# A nanobody against methionine adenosyltransferase

The target is methionine adenosyltransferase, the enzyme that makes S-adenosylmethionine, from the spotted fever group; the sequence shown may be a single domain. The binding site combines two loops with neighbouring helices, one rich in acidic residues.

Target sequence: MVFGYACNETDSFMPAPIYYAHLLMTRQVYLRKQNILSWLRPDAQSQVTLRYENNKPIAIDTVVLSTQHHPAIQQKDLIEAVMEEIIKQALPSNLLHKDTKYLINPTGRFL

Starting nanobody: QVQLVESGGGLVQPGGSLRLSCAASGFNFKVSSLNWVRQPPGKGLEWVSGITGFEGNTVYADSVEGRFTIIRDNDKKMVYLQMTSLKTEDTAVYYCAKDVPPPNGRNVEGFTHEGQGTQVTVSS

Structure prediction before any mutation:
């Protein structure tokens, strides 16, 4: 059981995985509220898994992002836009490696 | 790589008409909003009009509403700005953009990718 989420991995004193998941959701809200990606809907969640070395984060291992969307958008277009406009814009590029795994709406549609 | 290439500007008299074009590549055009912004001489960027991806809803700045029309062609990956009843205050470099500038400039993501723009000069 992990207890006590206060740490200094980030300036916000959140554990790094939670902090990066927050950045993803903040970006989703921004794109939705500014109508940049007009098919986004309010319900969303994310999870970020980090790879550590010597107790320091060295890479993002896995990004999971699920977002509610307009029912008519095709999954292919949704995945491409989430990757390019949310994930790559919100997360630090130096932690996104060629082996980073991305799971976007992995159970399919989220209406 | 995102590319937006503007064209169609020129010199026109007050009351005249002009149609600007923007060719887009390097992103999923049909699901992205597109905008026109302009930079008048010696001034900062000013948002002009936007059109949403997917649904195609249009929005205009008060200063151009009723005179300008934004149009998108998803097949050709083009966005247009049809301008009519042009005024001298419409003189500016016009840019096509995927994002809009934030009102106070604190979050300037995405807007740094505008092309070279196209000059519109409205003069008698």
């Amino acid at each position: 059981m992990v207890f006590g989420y206060a740490c200094n991995e980030t300036d916000s004193f959140m554990p790094a995985p939670i902090y990066y998941a927050h950045l993803l959701m903040t970006r989703q809200v921004y794109l939705r509220k500014q109508n940049i990606l007009s098919w986004l809907r309010p319900d969303a969640q994310s999870q970020v898994t980090l790879r550590y070395e010597n107790n320091k984060p060295i890479a993002i291992d896995t990004v999971v992002l699920s977002t509610q969307h307009h029912p008519a958008i095709q999954q292919k277009d949704l995945i491409e836009a989430v990757m390019e406009e949310i994930i790559k814009q919100a997360l630090p590029s130096n932690l996104l490696h060629k082996d980073t795994k991305y799971l976007i709406n992995p159970t399919g549609r989220f209406l | 790589q995102v590319q937006l290439v503007e064209s169609g500007g020129g010199l026109v008299q007050p009351g005249g008409s002009l149609r600007l074009s923007c060719a887009a590549s390097g992103f999923n055009f049909k699901v992205s909003s597109l905008n026109w912004v302009r930079q008048p001489p010696g001034k900062g960027l000013e948002w002009v009009s936007g059109i949403t991806g997917f649904e195609g809803n249009t929005v205009y700045a008060d200063s151009v509403e009723g005179r300008f029309t934004i149009i998108r062609d998803n097949d050709k990956k083009m966005v247009y700005l049809q301008m009519t009843s042009l005024k001298t205050e419409d003189t500016a470099v016009y840019y096509c953009a995927k994002d809009v500038p934030p009102p106070n400039g604190r979050n300037v993501e995405g807007f740094t990718h505008e092309g070279q723009g196209t000059q519109v000069t409205v003069s008698s």

Nothing here has been assayed: all structures and effects on binding are a model's predictions. Numbering is sequential along each chain, not by an antibody scheme. Each variant is compared with the parent sequence, the best design up to that point.

## The acidic helix and the loop around target Ser38

Binder Lys98 forms a salt bridge with Glu85 on the target's acidic helix. What does Lys98Met do?

Prediction: Predicted affinity decreases sharply, and the nanobody can no longer be placed reliably. Methionine is nearly as long as lysine but neutral, so the positive charge probably matters beside this acidic surface.

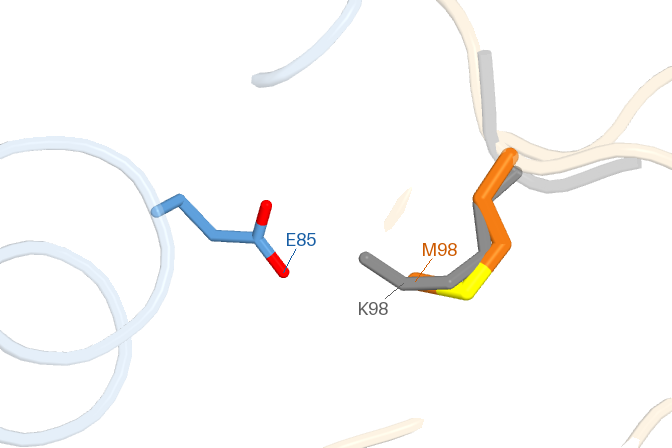
Lys98Met laid onto the parent's pose near target Glu85, with the old side chain gray, the new one orange and target residues blue. Only one of the repeated predictions is pictured each time, with dashes for its possible hydrogen bonds; some don't hold up in repeat predictions, and the text doesn't count them.

Binder Gly53, in CDR2, hydrogen-bonds through its backbone to target Ser38. What follows when Gly53Ala adds a methyl group?

Prediction: There is little change in predicted affinity, and glycine stays. The backbone bond, which needs no particular side chain, survives, while binder Phe54 loses contact with target His70.

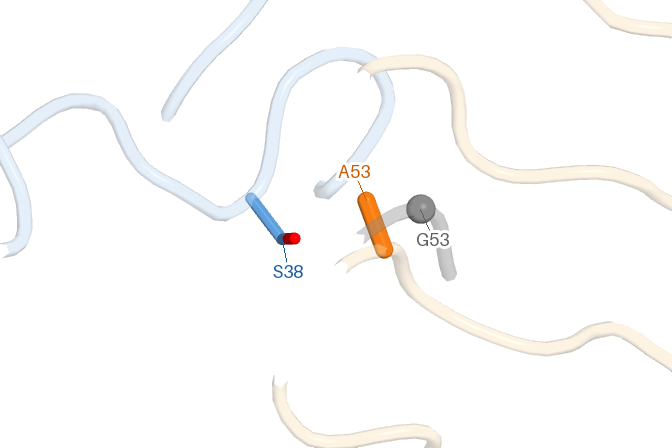
Gly53Ala beside target Ser38.

In CDR1, binder Val31 rests against target Trp39 and Asp77, and its backbone hydrogen-bonds to Trp39. How does Val31Trp fare?

Prediction: Predicted affinity decreases greatly, with no dependable binding geometry. The indole is probably too large for the space that valine fills.

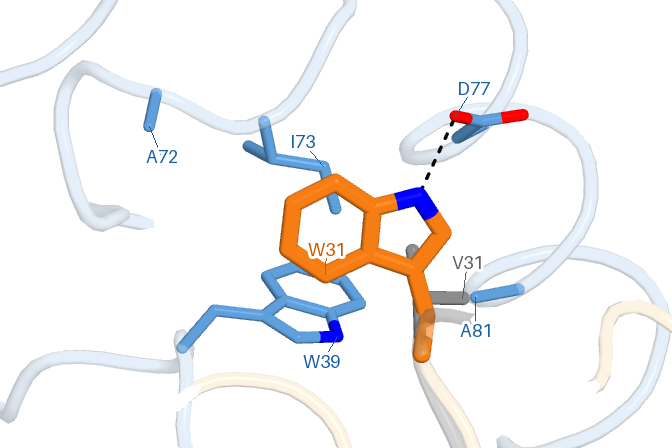
Val31Trp among target Trp39, Ile73, Asp77 and Ala81.

Binder Ser33 hydrogen-bonds to the backbone of target Asn35 and Ile36. It also lies against Ile36 and pairs with it backbone to backbone. What is the effect of Ser33Asp?

Prediction: A large decrease in predicted affinity follows, and the model finds no convincing complex. A hydroxyl can donate a hydrogen bond to a backbone carbonyl, whereas a carboxylate cannot and is costly to bury, which may explain the loss.

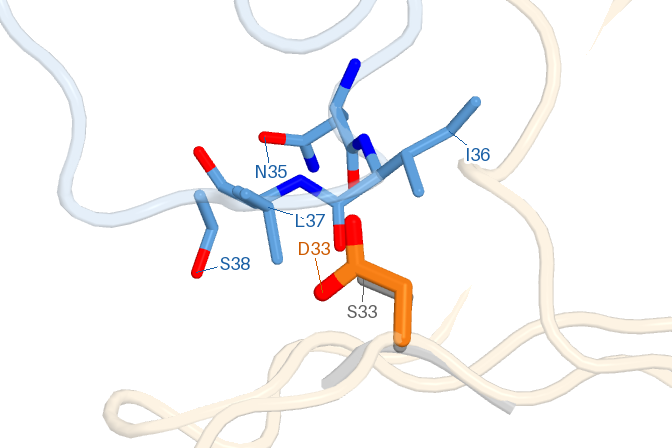
Ser33Asp laid onto the parent's pose, beside the target loop from Asn35 to Ser38.

Next door, binder Ser32 only grazes target Ile36 and Leu37. What happens when both serines change, in Ser32Asp + Ser33Asp?

Prediction: Again predicted affinity decreases steeply and the placement is uncertain. Ser33Asp alone has a similar outcome, so all we learn about Ser32Asp is that it offers no rescue.

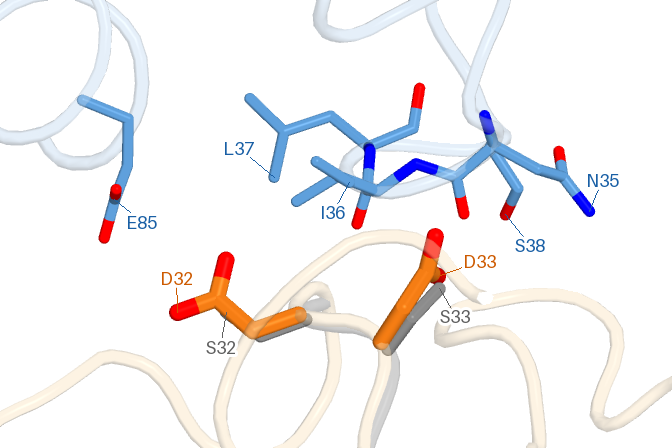
Ser32Asp + Ser33Asp laid onto the parent's pose, with target Asn35 to Ser38 and Glu85.

## Outer CDR3 and the surface around target Trp39

Binder Glu109, in CDR3, has no lasting contact with the target. What comes of removing its charge with Glu109Gln?

Prediction: Predicted affinity is essentially unchanged, and the mutation is not kept. Glutamine finds no partner either, so this position is probably too remote to matter.

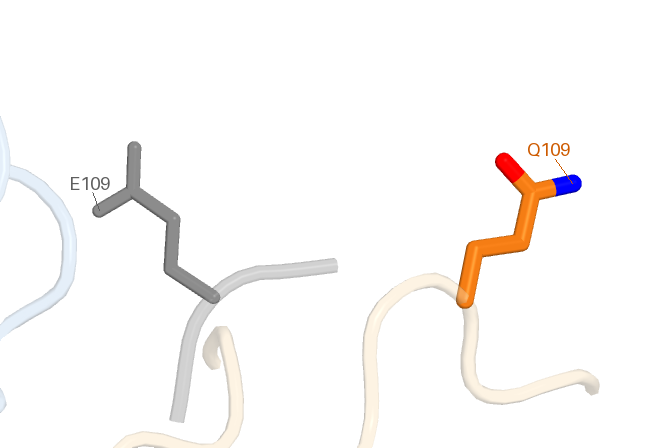
Glu109Gln, with the parent laid onto the variant's pose and no target residue near enough to draw.

Binder Phe54 sits against target Trp39, His70, Ala72 and Ile73, where the two loops meet. How does this patch respond to Phe54Trp?

Prediction: Predicted affinity decreases, and no trustworthy pose emerges. Tryptophan preserves aromatic character, so the size or shape of its double ring is the likely difficulty.

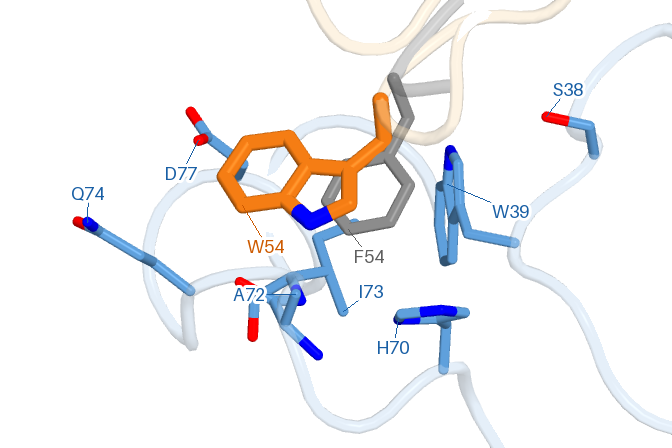
Phe54Trp with nearby target residues, including Trp39, His70, Ala72 and Ile73.

Return to binder Val31, lying against target Trp39 and Asp77. What about a single ring here, Val31Phe?

Prediction: The decrease in predicted affinity is large, and the complex is poorly defined. Both aromatic replacements now suggest a tight space. The starting nanobody is still the parent sequence.

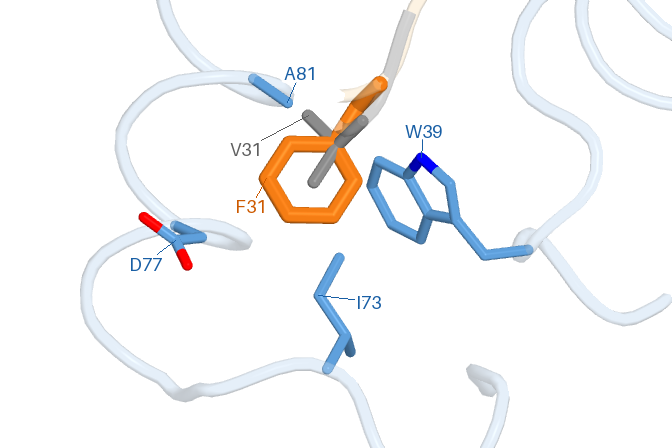
Val31Phe among target Trp39, Ile73, Asp77 and Ala81.

## Binder position 32 and the CDR3 loop

Binder Ser32 makes only glancing contact with target Ile36 and Leu37. Where does Ser32Tyr lead?

Prediction: Predicted affinity increases, and this variant becomes the parent sequence. Tyrosine lies against target Leu37 and Glu85 and hydrogen-bonds to Glu85, apparently spanning a gap that serine cannot. That seems to outweigh losses elsewhere: the packing of binder Val31 on target Trp39, that of binder Phe54 on target His70, and the bond from binder Gly53 to target Ser38.

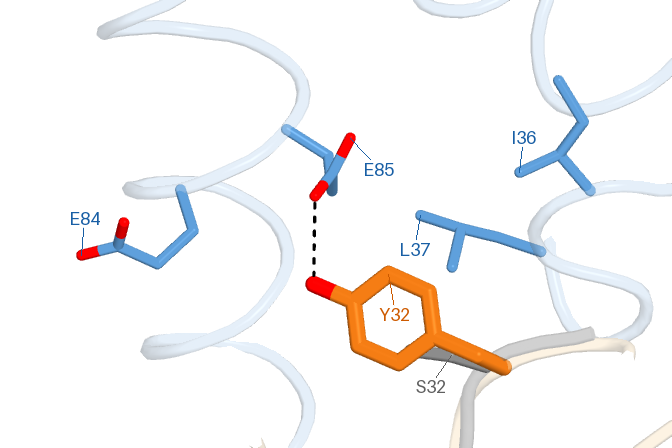
Ser32Tyr with target Ile36, Leu37, Glu84 and Glu85.

Binder Asn107, in CDR3, does not consistently touch the target. What does the hydrophobic replacement Asn107Met do?

Prediction: Predicted affinity holds about level, so asparagine remains. Methionine also makes no stable contact, presumably leaving its hydrophobic surface unused.

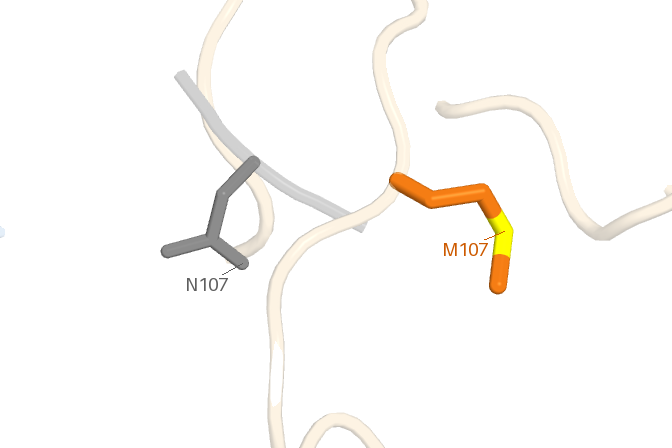
Asn107Met, with the parent laid onto the variant's pose and no target residue in drawing range.

Binder Tyr32 now touches target Leu37 and Glu85 and hydrogen-bonds to the latter. How does Tyr32Trp compare?

Prediction: Predicted affinity decreases, and tyrosine is retained. Tryptophan covers target Ile36, Leu37 and Glu85, but the hydrogen bond disappears, as does the salt bridge from binder Lys98. Broader packing apparently fails to repay these polar contacts in this parent sequence.

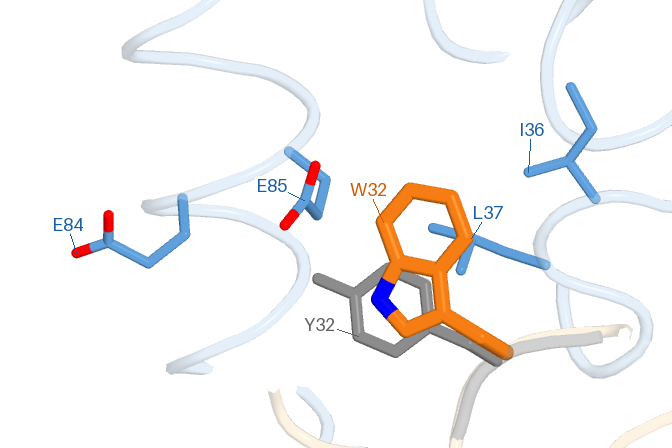
Tyr32Trp with target Ile36, Leu37, Glu84 and Glu85.

Binder Pro101, earlier in CDR3, has no regular partner on the target. What results from Pro101His?

Prediction: Predicted affinity hardly moves, and proline stays. Histidine hydrogen-bonds to target Tyr30, while binder Ser33 stops packing against target Ile36. Gain and loss may simply cancel.

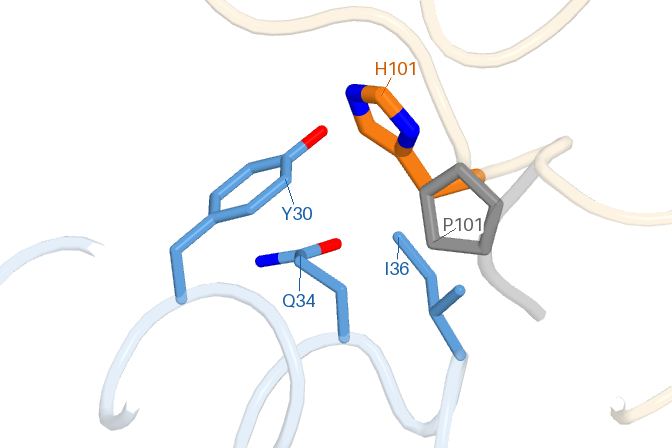
Pro101His near target Tyr30, Gln34 and Ile36.

## CDR2 and the edge near target Gln34

With Tyr32 in place, binder Gly53 just brushes target Ser38. What does Gly53Ala do in this setting?

Prediction: This time predicted affinity increases, and Ala53 joins the parent sequence. Alanine itself scarcely meets Ser38, but binder Val31 gains contact with target Ile73. The local contacts do not explain the gain. Since the same mutation is neutral alongside Ser32, any benefit from a less flexible loop seems to depend on context.

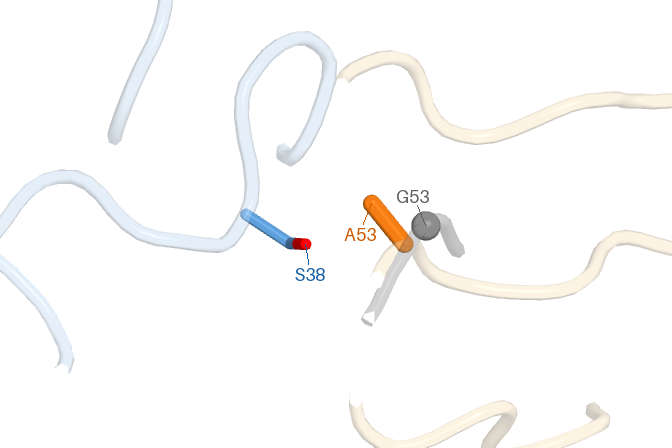
Gly53Ala in the Tyr32 background, beside target Ser38.

Binder Phe54 now rests on target Trp39, Ala72 and Ile73, while binder Pro102 has no persistent contact. What do you expect from Phe54Tyr + Pro102Met?

Prediction: The pair increases predicted affinity, and both mutations are carried forward. Tyr54 keeps the same partners. Met102 pairs backbone to backbone with target Gln34 and leans on Asn35; binder Pro101 also reaches Gln34, while binder Val31 leaves target Ile73. Replacing proline frees a backbone NH and may let CDR3 settle against the target, but neither mutation is tested alone, so neither can claim the credit.

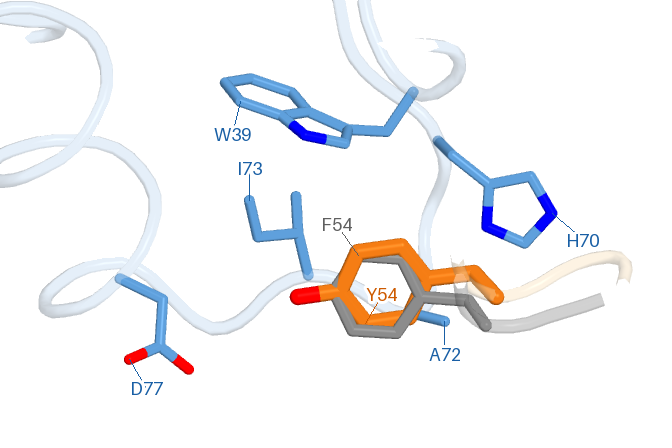
Phe54Tyr with target Trp39, His70, Ala72, Ile73 and Asp77.

## CDR1 between target Asn35 and Glu85

Binder Ser33 still hydrogen-bonds to the backbone of target Asn35 and shares a backbone bond with Ile36. What happens with Ser33Phe?

Prediction: Predicted affinity decreases markedly. The ring contacts Asn35 and Ile36 and the backbone pairing persists, but the bond to Asn35 is gone. Hydrophobic bulk seems a poor substitute for a small hydroxyl facing the target's backbone.

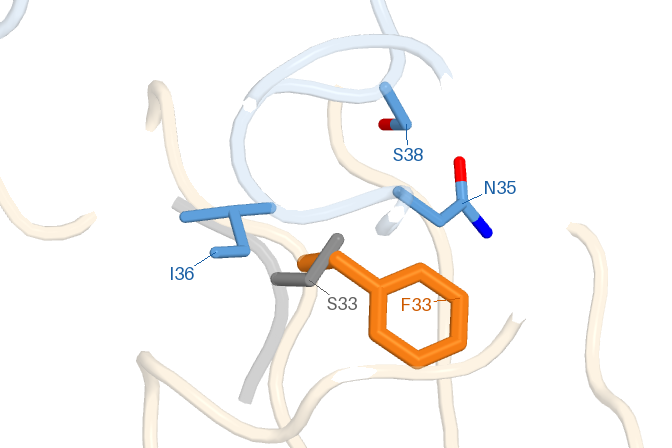
Ser33Phe beside target Asn35, Ile36 and Ser38.

Binder Tyr32 retains its contacts with target Leu37 and Glu85, hydrogen bond included. How does Tyr32Trp fare in the current parent sequence?

Prediction: Predicted affinity stays about the same, and the parent sequence stands. As before, tryptophan touches target Ile36, Leu37 and Glu85, at the cost of the hydrogen bond and binder Lys98's salt bridge. Here, however, binder Asp99 also ceases to sit close to Glu85, and relief of that repulsion may offset the losses.

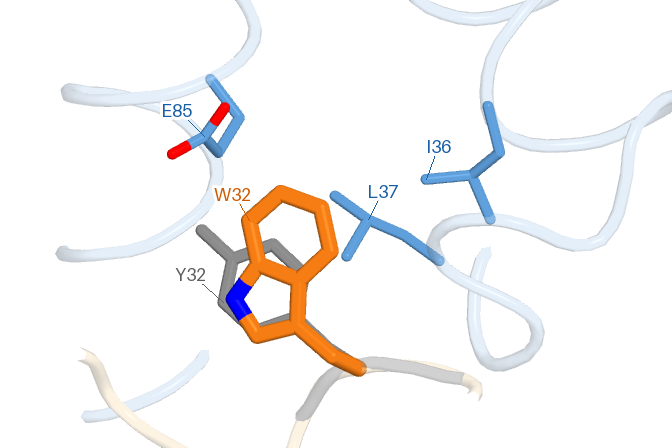
Tyr32Trp with target Ile36, Leu37 and Glu85.

Take that same tyrosine, bridging target Leu37 and Glu85. What does the branched aliphatic side chain of Tyr32Ile bring?

Prediction: It brings a decrease in predicted affinity. Isoleucine meets target Ile36 and Leu37 but misses Glu85 entirely, which is the probable cost. New packing of binder Asn28 on target Glu80, and of binder Val31 on target Ala81, does not compensate.

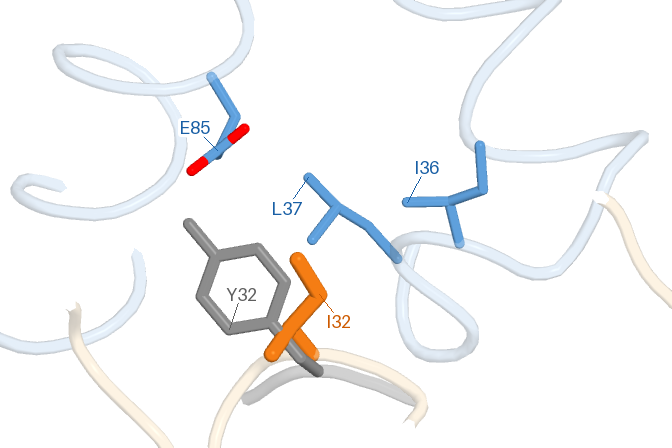
Tyr32Ile with target Ile36, Leu37 and Glu85.

Consider binder Ser33, bonded to the backbone of target Asn35 and Ile36. What is the outcome of Ser33Ile?

Prediction: Predicted affinity decreases by a wide margin. Like phenylalanine, isoleucine touches both residues and preserves the backbone pairing with Ile36, yet loses the bond to Asn35. Together with aspartate, these variants suggest a need for a small hydrogen-bond donor.

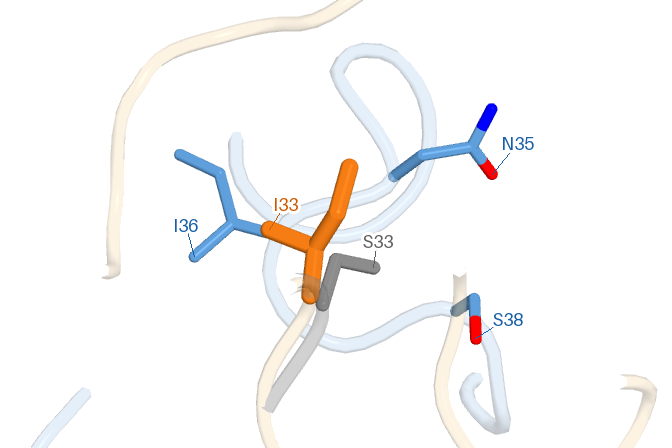
Ser33Ile beside target Asn35, Ile36 and Ser38.

## The whole interface

The best design carries Ser32Tyr + Gly53Ala + Phe54Tyr + Pro102Met, and its predicted affinity is far higher than that of the starting nanobody.

Final sequence: QVQLVESGGGLVQPGGSLRLSCAASGFNFKVYSLNWVRQPPGKGLEWVSGITAYEGNTVYADSVEGRFTIIRDNDKKMVYLQMTSLKTEDTAVYYCAKDVPMPNGRNVEGFTHEGQGTQVTVSS

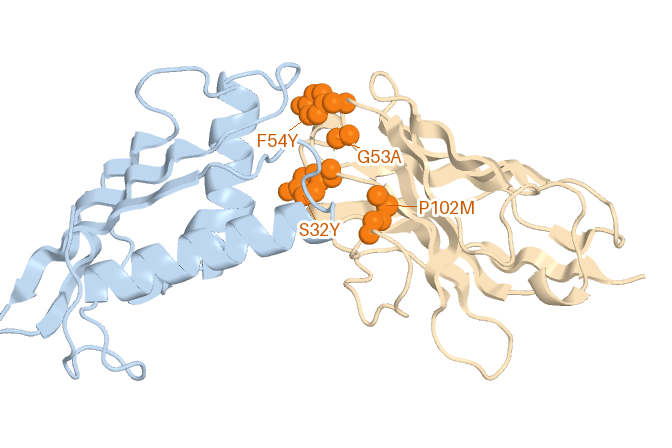
The final complex, with the target pale blue, the binder pale orange and the side chains that differ from the start as orange spheres.

What, then, does this target want? Along its acidic helix, the predictions favor positive charges and hydrogen-bond donors. Binder Lys98 and Tyr32 both engage target Glu85, with the tyrosine also covering Leu37. Binder Asn28 bonds to target Asp77 and Glu80, and binder Lys30 pairs with Asp77, although no variant tests these two positions.

Against the target's loops, the predictions favor a compact valine at binder position 31, serine at 33, and a single aromatic ring at 54 for target Trp39, Ala72 and Ile73. Alanine at 53 is favored once Tyr32 is present. In the final complex its backbone bonds to target Ser38, while binder Glu55 forms a salt bridge with target Arg41. Binder Met102 extends the interface to target Gln34, though it is supported only in combination with Tyr54.

The predictions argue against aromatic rings at binder position 31, acidic or bulky hydrophobic residues at 33, tryptophan at 54, isoleucine at 32, and a neutral methionine in place of Lys98. Tryptophan at 32 at best matches tyrosine, and the mutations tried at 101, 107 and 109 leave predicted affinity about where it was.